# Side-chain swaps in a minibinder against release factor glutamine methyltransferase

Target, release factor glutamine methyltransferase: MPAVKSSQTVSDALHTATMLLSRSSPSARLDAELLLEYVTGLSRTNFRANPERELPANAGWSFQQLVKRRAQGEPVAYIRQQQEFWSLLLEVSPAVLIPRPETELVVERVLAHINKEDPVRVADLGTGSGAIALAVASERRQAQVTAIDASKDALELASRNIGRLQLTNVSLLHGSWFAPVAGQKFHAIASNPPYIAQDDPDLAPDVRKFEPVMALISGRTGLEAIDAILRDAPTHLESDGWLVLEHGWKQAEGVRQRLVRQGFVHVRSHADLAGHERVTEGQWPGTQRGPWPEPPRG

Starting binder: MSPDKRELVEVLVAFVRDHLGYSDEQAEAERAKLSGMSDEELRAYAYAYMVAVAREGNPQPRYGGSMLRRARVRFA

Predicted complex (target, then binder):
């Protein structure tokens, strides 16, 4: 009996999948190519060069099953269990937010505040897959990065990413925000916290359906997680240390005002590549200034 | 040329070859042009590429954008 029960070419498989996905995905061809790449191990360049290549029957069947999942709205990154971030290939699962391209701006701003040779301490609050922490650690080998998440499932995933990337300067702690690092100070604190209001009409239905609510939604206003971070950030920053926060593009002014109100200086928002303010940073000047001259007997 | 500048040049050349369809001859001409830029010119050129890719609404390969950003940051 022949082992092949159904056979199609790469070109036929991609065309059929693209047609099926066009009703539900604005990137149907790319989605199809990424799924076929995942099933076959062949590159997208190989598909272009060899459109007549026949798929083994088991590969064709597997591909069709993945296309059905994508047609129901499941993100390609979860189907493939991986997402590229900062040119790092990260494992992802529904336990974590899929890392976003705009979040690379958080990494860029943290790196702008840290020299390669400085043995500094960095915190990543709500680390998820480890995306920010791993990117910073890969670029600043002398830094010690502490990545924190309230979800044990997220931390198990982040642990696998640390191991896969062989990054020895990252440590994982379980807890809410600063709780597991009480009494510690950092030269930089970064976070991509949940910032979407619970009834936000702009949240894409597939994101709401498939990605974890705890990574997306922050109360009625969308600013509750940011407020929780700001409450304790000053006591966890070294003098001249930096806080770097991602937020929604309509939230930048509110976040700036909050940082200024807490005593941060050099408060500034940065735009993503689409021109939308997505990241706000501020520098902590320290909590102690000599008020009136009453010097201690020295 | 610094190793970080060389990396940024090569990422840009790979981008135009792989995503804009430059021939080998066109890619080599681009490498020469980019290698001859001042550091500030090259940083601005790379940023303009990143912006153009992000804003055109063209479903460009996502992997290229990360490589450009990382290489540009390393060259800073």
């Amino acid at each position: 009996m022949p082992a092949v029960k159904s056979s199609q070419t790469v070109s036929d498989a991609l065309h059929t999948a693209t047609m099926l996905l066009s009703r539900s995905s604005p990137s149907a061809r790319l989605d199809a190519e990424l799924l076929l790449e995942y099933v076959t191990g062949l590159s997208r360049t190989n598909f272009r060069a060899n459109p007549e290549r026949e798929l083994p029957a088991n590969a064709g069947w597997s591909f069709q099953q993945l296309v059905k999942r994508r047609a129901q709205g499941e993100p390609v990154a979860y189907i493939r269990q991986q997402q590229e971030f900062w040119s790092l290939l990260l494992e992802v699962s529904p336990a974590v937010l899929i890392p976003r391209p705009e979040t690379e701006l958080v990494v860029e701003r943290v790196l702008a505040h840290i020299n390669k040779e400085d043995p500094v301490r960095v915190a990543d609050l709500g680390t998820g897959s480890g995306a920010i922490a791993l990117a910073v650690a890969s670029e600043r080998r002398q830094a010690q990065v502490t990545a924190i998440d309230a979800s044990k499932d997220a931390l198990e995933l982040a642990s696998r990413n640390i191991g896969r990337l062989q990054l020895t300067n990252v440590s994982l702690l379980h807890g809410s925000w600063f709780a597991p690092v009480a009494g510690q100070k950092f030269h930089a604190i970064a976070s991509n916290p949940p910032y979407i209001a619970q009834d936000d009409p702009d949240l894409a239905p597939d994101v709401r359906k498939f990605e974890p609510v705890m990574a997306l939604i922050s109360g009625r206003t969308g600013l509750e997680a940011i407020d929780a971070i700001l409450r304790d950030a000053p006591t966890h920053l070294e003098s001249d240390g930096w806080l770097v926060l991602e937020h929604g593009w309509k939230q930048a002014e509110g976040v700036r005002q909050r940082l200024v109100r807490q005593g941060f200086v050099h408060v500034r928002s940065h735009a993503d590549l689409a021109g939308h303010e997505r990241v706000t940073e501020g520098q902590w000047p320290g909590t102690q200034r000599g008020p009136w001259p009453e010097p201690p007997r020295g | 040329m610094s190793p970080d500048k060389r990396e940024l040049v090569e990422v840009l050349v790979a981008f135009v070859r792989d995503h804009l369809g430059y021939s080998d001859e066109q890619a080599e001409a681009e490498r020469a042009k980019l290698s001859g830029m001042s550091d500030e010119e090259l940083r601005a050129y790379a940023y303009a590429y990143m912006v153009a890719v992000a804003r055109e609404g063209n479903p460009q390969p996502r992997y290229g954008g990360s490589m450009l950003r990382r290489a540009r940051v390393r060259f800073a």

All structures and binding outcomes described here were predicted by computation, and none has been measured.

Candidate 1. A54->Y/R69->Y likely made the binder tighter than the starting design. On binder helix 4, R69 had lain against target W86 and formed salt bridges with target E104 and E108. Tyrosine gave up the charge but kept these neighbours, hydrogen-bonded to E108 and reached target L273, suggesting that a ring suited this partly hydrophobic patch. On helix 3, Y54 met target L273 much as alanine had. Neither swap was tested alone, and both passed into the parent sequence, the best design so far and the basis for the next candidate.

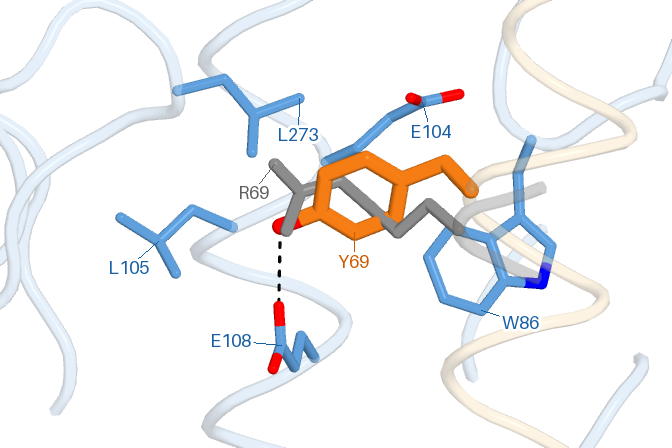
R69->Y among target W86, E104, L105, E108 and L273, with the old side chain gray, the new one orange and target residues blue. Only one of the repeated predictions is pictured each time, with dashes for its possible hydrogen bonds; the text follows the consensus of the predictions, so the two can differ.

Candidate 2. With Y54->V/G65->L, predicted binding went up. The compact, branched V54 rested against target A274 as well as L273, perhaps fitting that nonpolar loop better than tyrosine. L65 only grazed target L273, where glycine had made no steady contact. Elsewhere, binder P59 settled against target S27, and binder R72 lost a salt bridge to target E108. The credit could not be divided, and both swaps were carried forward.

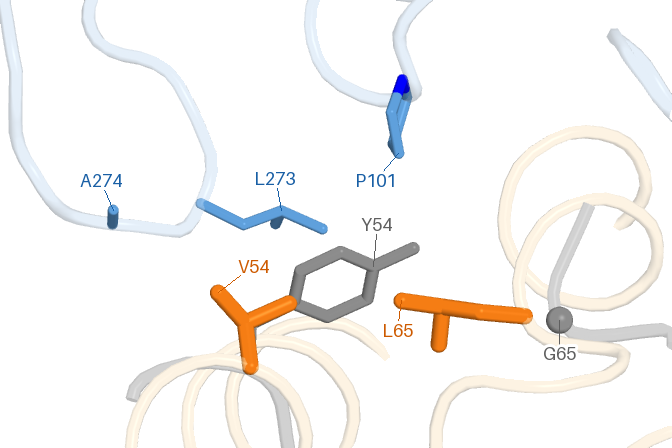
Y54->V/G65->L with target P101, L273 and A274.

Candidate 3. The D18->Y/S66->A variant was predicted to associate far less readily than the parent sequence. On helix 4, S66 had leaned on target W86 and hydrogen-bonded to target E84 and the backbone of S87; alanine, lacking the hydroxyl, merely brushed them. On helix 1, D18's backbone hydrogen bond to target R48 gave way to glancing contacts. The binder also shifted, taking its Y63 off target L30 and L34. Lost polar anchoring may have let it slide, and both swaps were dropped.

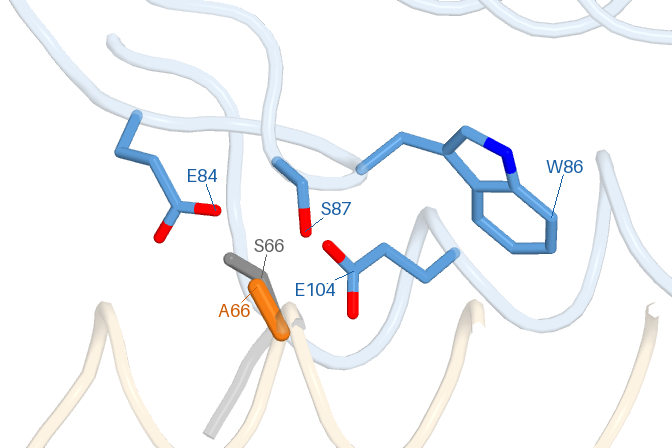
S66->A beside target E84, W86, S87 and E104.

Candidate 4. Q60->D/Y69->R likely made a far looser binder than the parent sequence. Binder loop residue Q60 had rested on target R29 and L30, while Y69 had spanned target W86 and L273. The variant could not be placed reliably on the target, so there were no new contacts to interpret. Losing the ring was a plausible cause, though the new acid in the loop could also have contributed. The parent sequence stood.

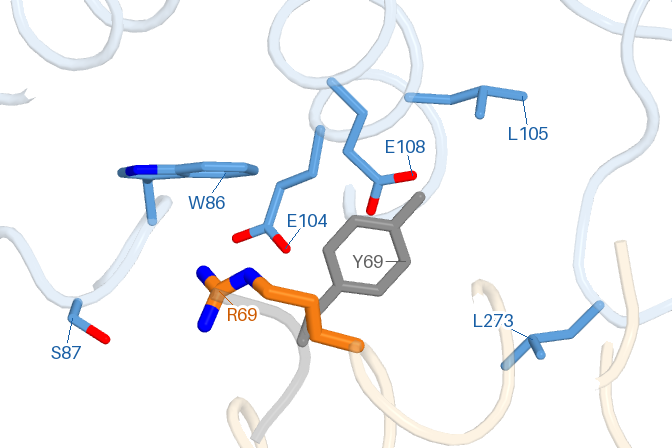
Y69->R with target W86, E104, E108 and L273.

Candidate 5. Modelled binding rose with P61->K/M67->A. Binder loop position 61 made no steady target contact as either proline or lysine, and position 67 on helix 4 only skimmed target S87 before and after. Binder R70 gained a hydrogen bond to target S87, while binder R55 and S66 lost packing against target A274 and E84, respectively. These contacts did not clearly explain the gain. Both swaps entered the parent sequence.

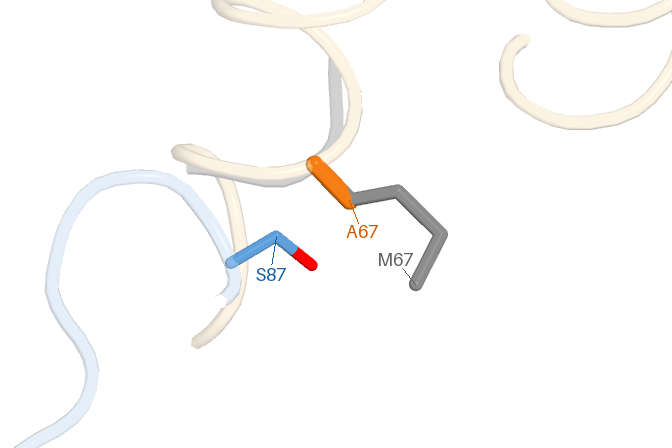
M67->A next to target S87.

Candidate 6. The Y63->I/R70->S variant was expected to associate less readily than the parent sequence. In the binder loop, Y63 had covered target L30 and L34, whereas isoleucine reached only L30. On helix 4, S70 still touched target W86 and hydrogen-bonded to S87, but lacked arginine's hydrogen bond to the W86 backbone and its packing against S87. A salt bridge from binder D18 to target R48 also disappeared. Both replacements may have been too short, and neither was kept.

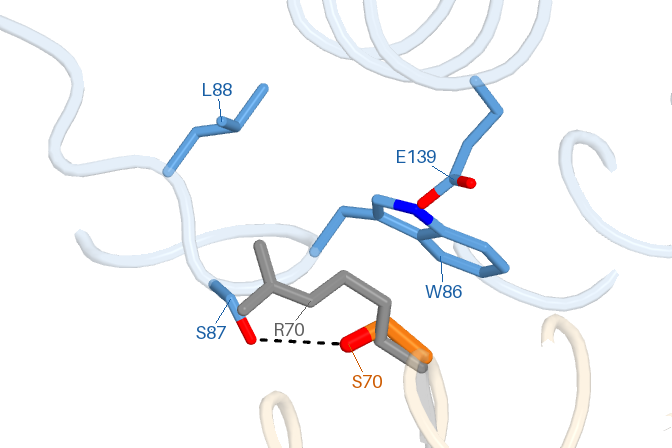
R70->S with target W86, S87, L88 and E139.

Candidate 7. Y63->M/R70->W likely loosened the binder greatly relative to the parent sequence. No trustworthy bound arrangement emerged, leaving only the old contacts to reason from. Methionine removed the ring that had covered target L30 and L34, and tryptophan put a rigid bulk where flexible arginine had hydrogen-bonded to the target's W86 and S87 loop. Either could have been responsible, and the pair was discarded.

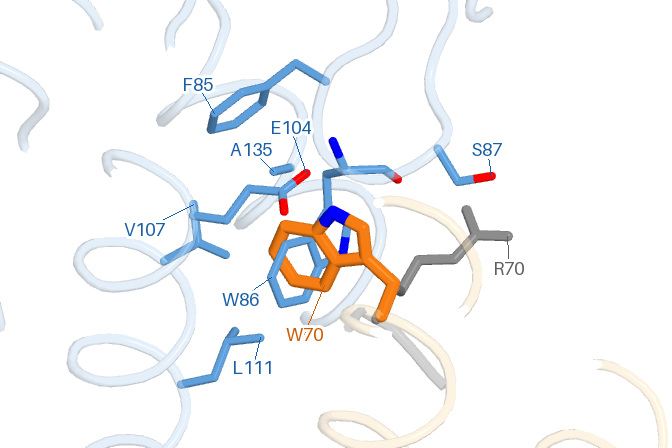
R70->W laid onto the parent sequence's pose, near target F85, W86, S87, E104 and L111.

Candidate 8. With Y63->I/R70->W, computed binding fell steeply, and the parent sequence was retained. Again the binder's placement was too uncertain to show what replaced the contacts with target L30, L34, W86 and S87. This variant differed from candidate 6 only at binder position 70, however, so alongside I63 tryptophan fared worse than serine. A large ring there was probably harder to accommodate than a small polar group.

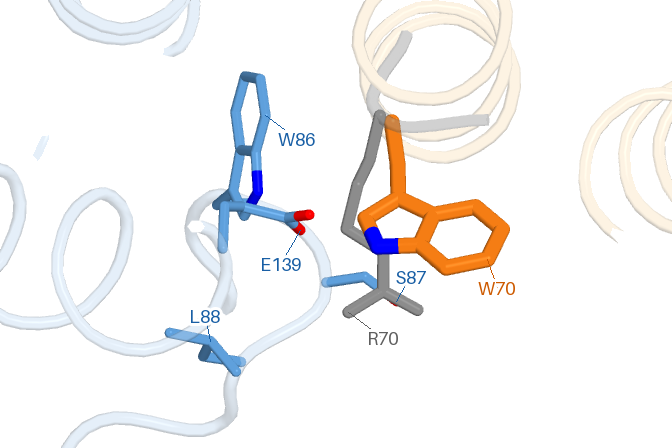
R70->W superimposed on the parent sequence's pose, with target W86, S87, L88 and E139.

Candidate 9. The Q60->Y/Y69->F variant was predicted to associate about as readily as the parent sequence. F69 lost the hydrogen bond to target E108 but still nestled among target W86, E104, E108 and L273, which suggested that the ring mattered more than its hydroxyl. Binder Q60, by now touching target L30 and hydrogen-bonding to E33 and R44, became a tyrosine with only faint contacts, so those bonds also looked dispensable. Neither swap was adopted.

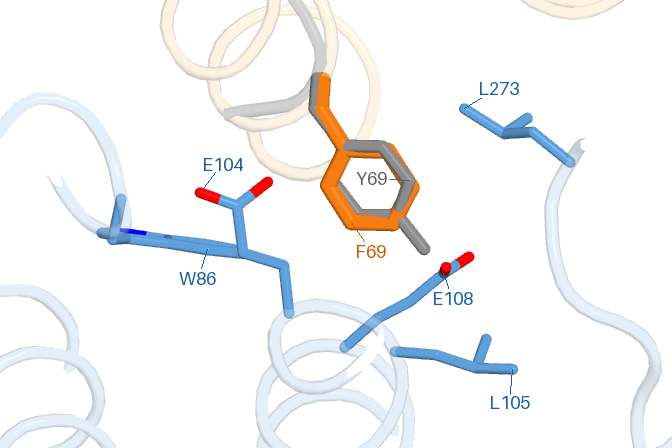
Y69->F among target W86, E104, L105, E108 and L273.

Candidate 10. D18->G/A67->M likely left the binder neither tighter nor looser than the parent sequence. Glycine removed the salt bridge from binder helix 1 to target R48, and the restored methionine grazed target S87 just as alanine had. The salt bridge therefore seemed to add little, as is common when water competes for surface charges, and position 67 seemed tolerant of either size. The parent sequence was unchanged.

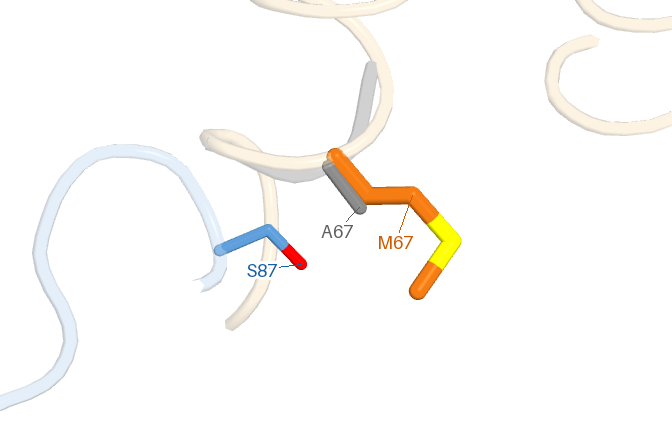
A67->M next to target S87.

Candidate 11. Predicted binding dropped sharply with V54->H/R72->S. H54 still contacted target L273 and A274, and S72 on helix 4 gave up only a marginal contact with target E108. Elsewhere, binder R70 lost its hydrogen bond to the target W86 backbone, binder S66 traded packing against W86 for such a bond, and binder D18 lost its salt bridge. A polar imidazole may have suited the nonpolar patch poorly, but the contacts did not account for so large a fall. Both swaps were set aside.

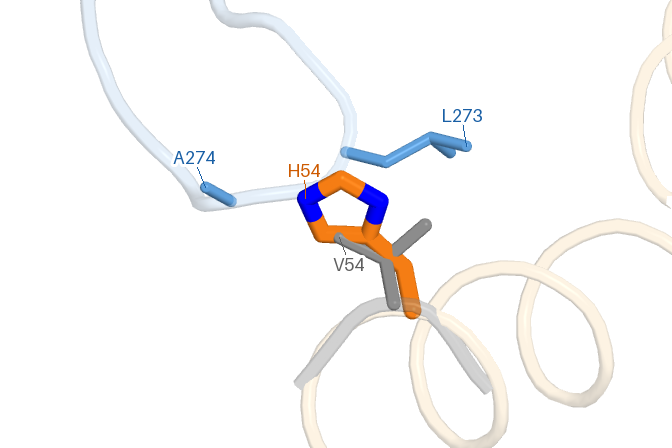
V54->H against target L273 and A274.

Candidate 12. The Y63->W/Y69->F variant was computed to associate roughly as readily as the parent sequence. W63 kept target L30 and L34 covered and extended to target R44, consistent with a large aromatic ring suiting that surface. F69 again preserved tyrosine's packing without the hydrogen bond to target E108. Binder R70 lost its hydrogen bond to target S87 at no evident net cost. The parent sequence stayed in place.

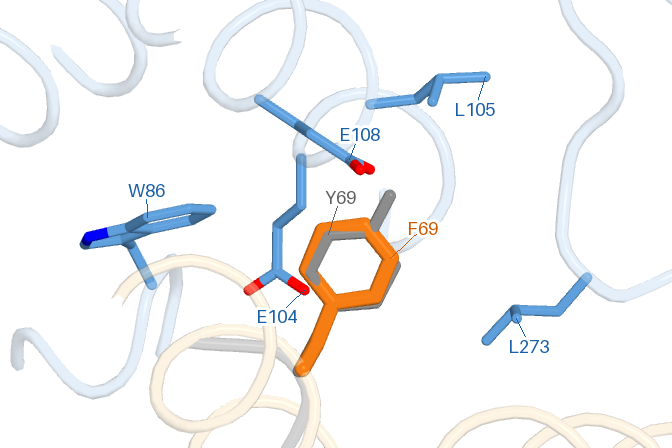
Y69->F with target W86, E104, L105, E108 and L273.

Candidate 13. V54->S/Y69->R likely made the binder looser than the parent sequence. The smaller, polar S54 held on to target L273 but lost A274. R69 recovered the salt bridges to target E104 and E108 and stayed against W86, yet no longer reached L273. Both swaps thus thinned the nonpolar contact with the same target loop, and the added charge pairing apparently did not compensate. Neither was carried forward.

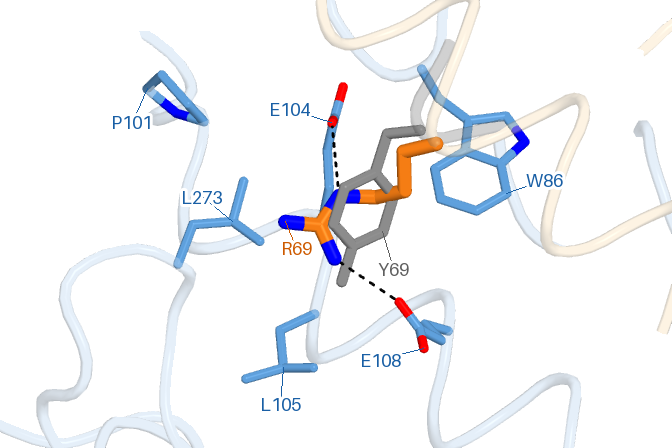
Y69->R among target W86, P101, E104, E108 and L273.

Candidate 14. With S66->H/R70->K, modelled binding stayed about level. H66 exchanged serine's hydrogen bonds to target E84 and S87 for one to E104, and lay against target E84 and P101. K70 kept arginine's packing along target W86 and S87 without its hydrogen bonds, while the backbone of binder A67 gained a bond to S87. A long, flexible cation may have been enough at position 70, unless the new contacts masked a loss. The parent sequence was kept.

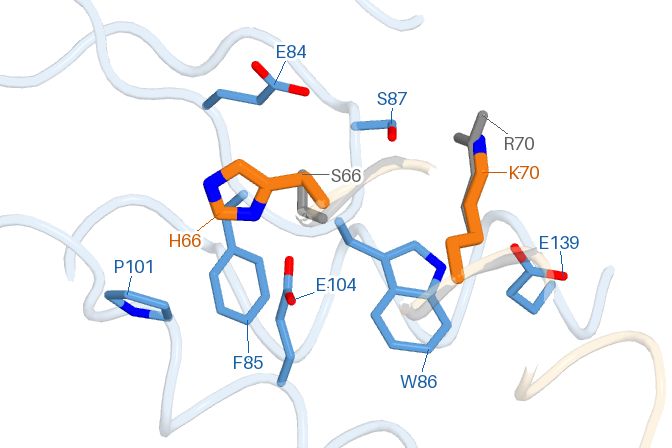
S66->H/R70->K with target E84, W86, S87, P101 and E104.

Candidate 15. The Y63->H/Y69->R variant was predicted to associate less readily than the parent sequence. The smaller, more polar H63 left target L30 and L34 and only brushed R44. R69 paired with target E104 and E108 and this time also touched L273, while binder R70 lost its hydrogen bonds to target W86 and S87 and met E139. Uncovering the leucines and losing the ring at position 69 were both plausible causes, and neither swap was kept.

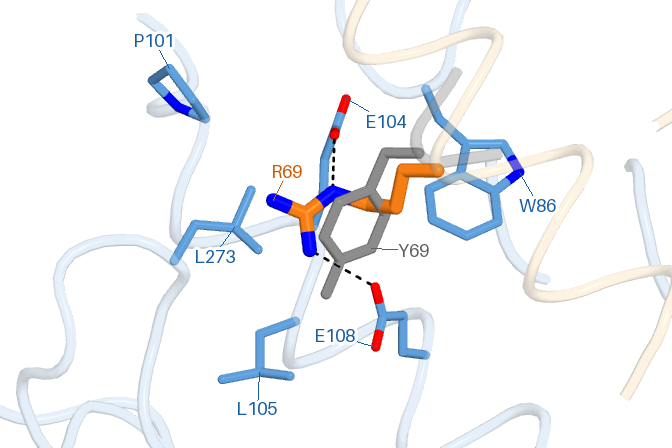
Y69->R beside target W86, E104, L105, E108 and L273.

The best design overall was candidate 5, which carried A54->V/P61->K/G65->L/M67->A/R69->Y relative to the start. It was predicted to bind far better than the starting design, with a confidently modelled interface.

Final binder: MSPDKRELVEVLVAFVRDHLGYSDEQAEAERAKLSGMSDEELRAYAYAYMVAVVREGNPQKRYGLSALYRARVRFA

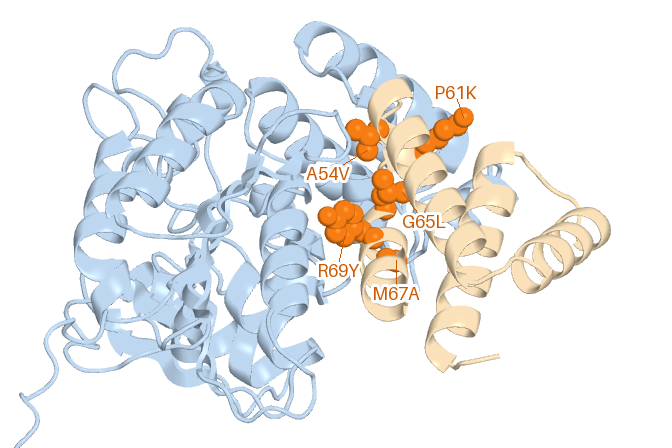
The whole final complex, with the target pale blue, the binder pale orange and side chains that differ from the start as orange spheres.

Because swaps came in pairs, the preferences at single positions remained inferences. On binder helix 4, the predictions favored tyrosine or phenylalanine at 69, between target W86 and L273; arginine or lysine at 70, along target W86 and S87; and a hydrogen-bonding serine or histidine at 66. They also favored a compact hydrophobe such as valine at binder position 54, against target L273 and A274, and tyrosine or tryptophan at binder position 63, over target L30 and L34. Binder Y47 and M50 on target L273, binder V73 on target W86 and E108, and binder R74 paired with target E139 also supported the interface but were never varied.

The predictions were largely indifferent to the salt bridge from binder D18 and the hydrogen bonds from binder Q60. They disfavored binders that returned to arginine at 69, or that carried serine or tryptophan at 70, alanine at 66, histidine or serine at 54, or isoleucine, methionine or histidine at 63. Above all, they favored keeping the target's W86 and its leucine patches covered by well-fitting side chains over adding salt bridges to the acids nearby.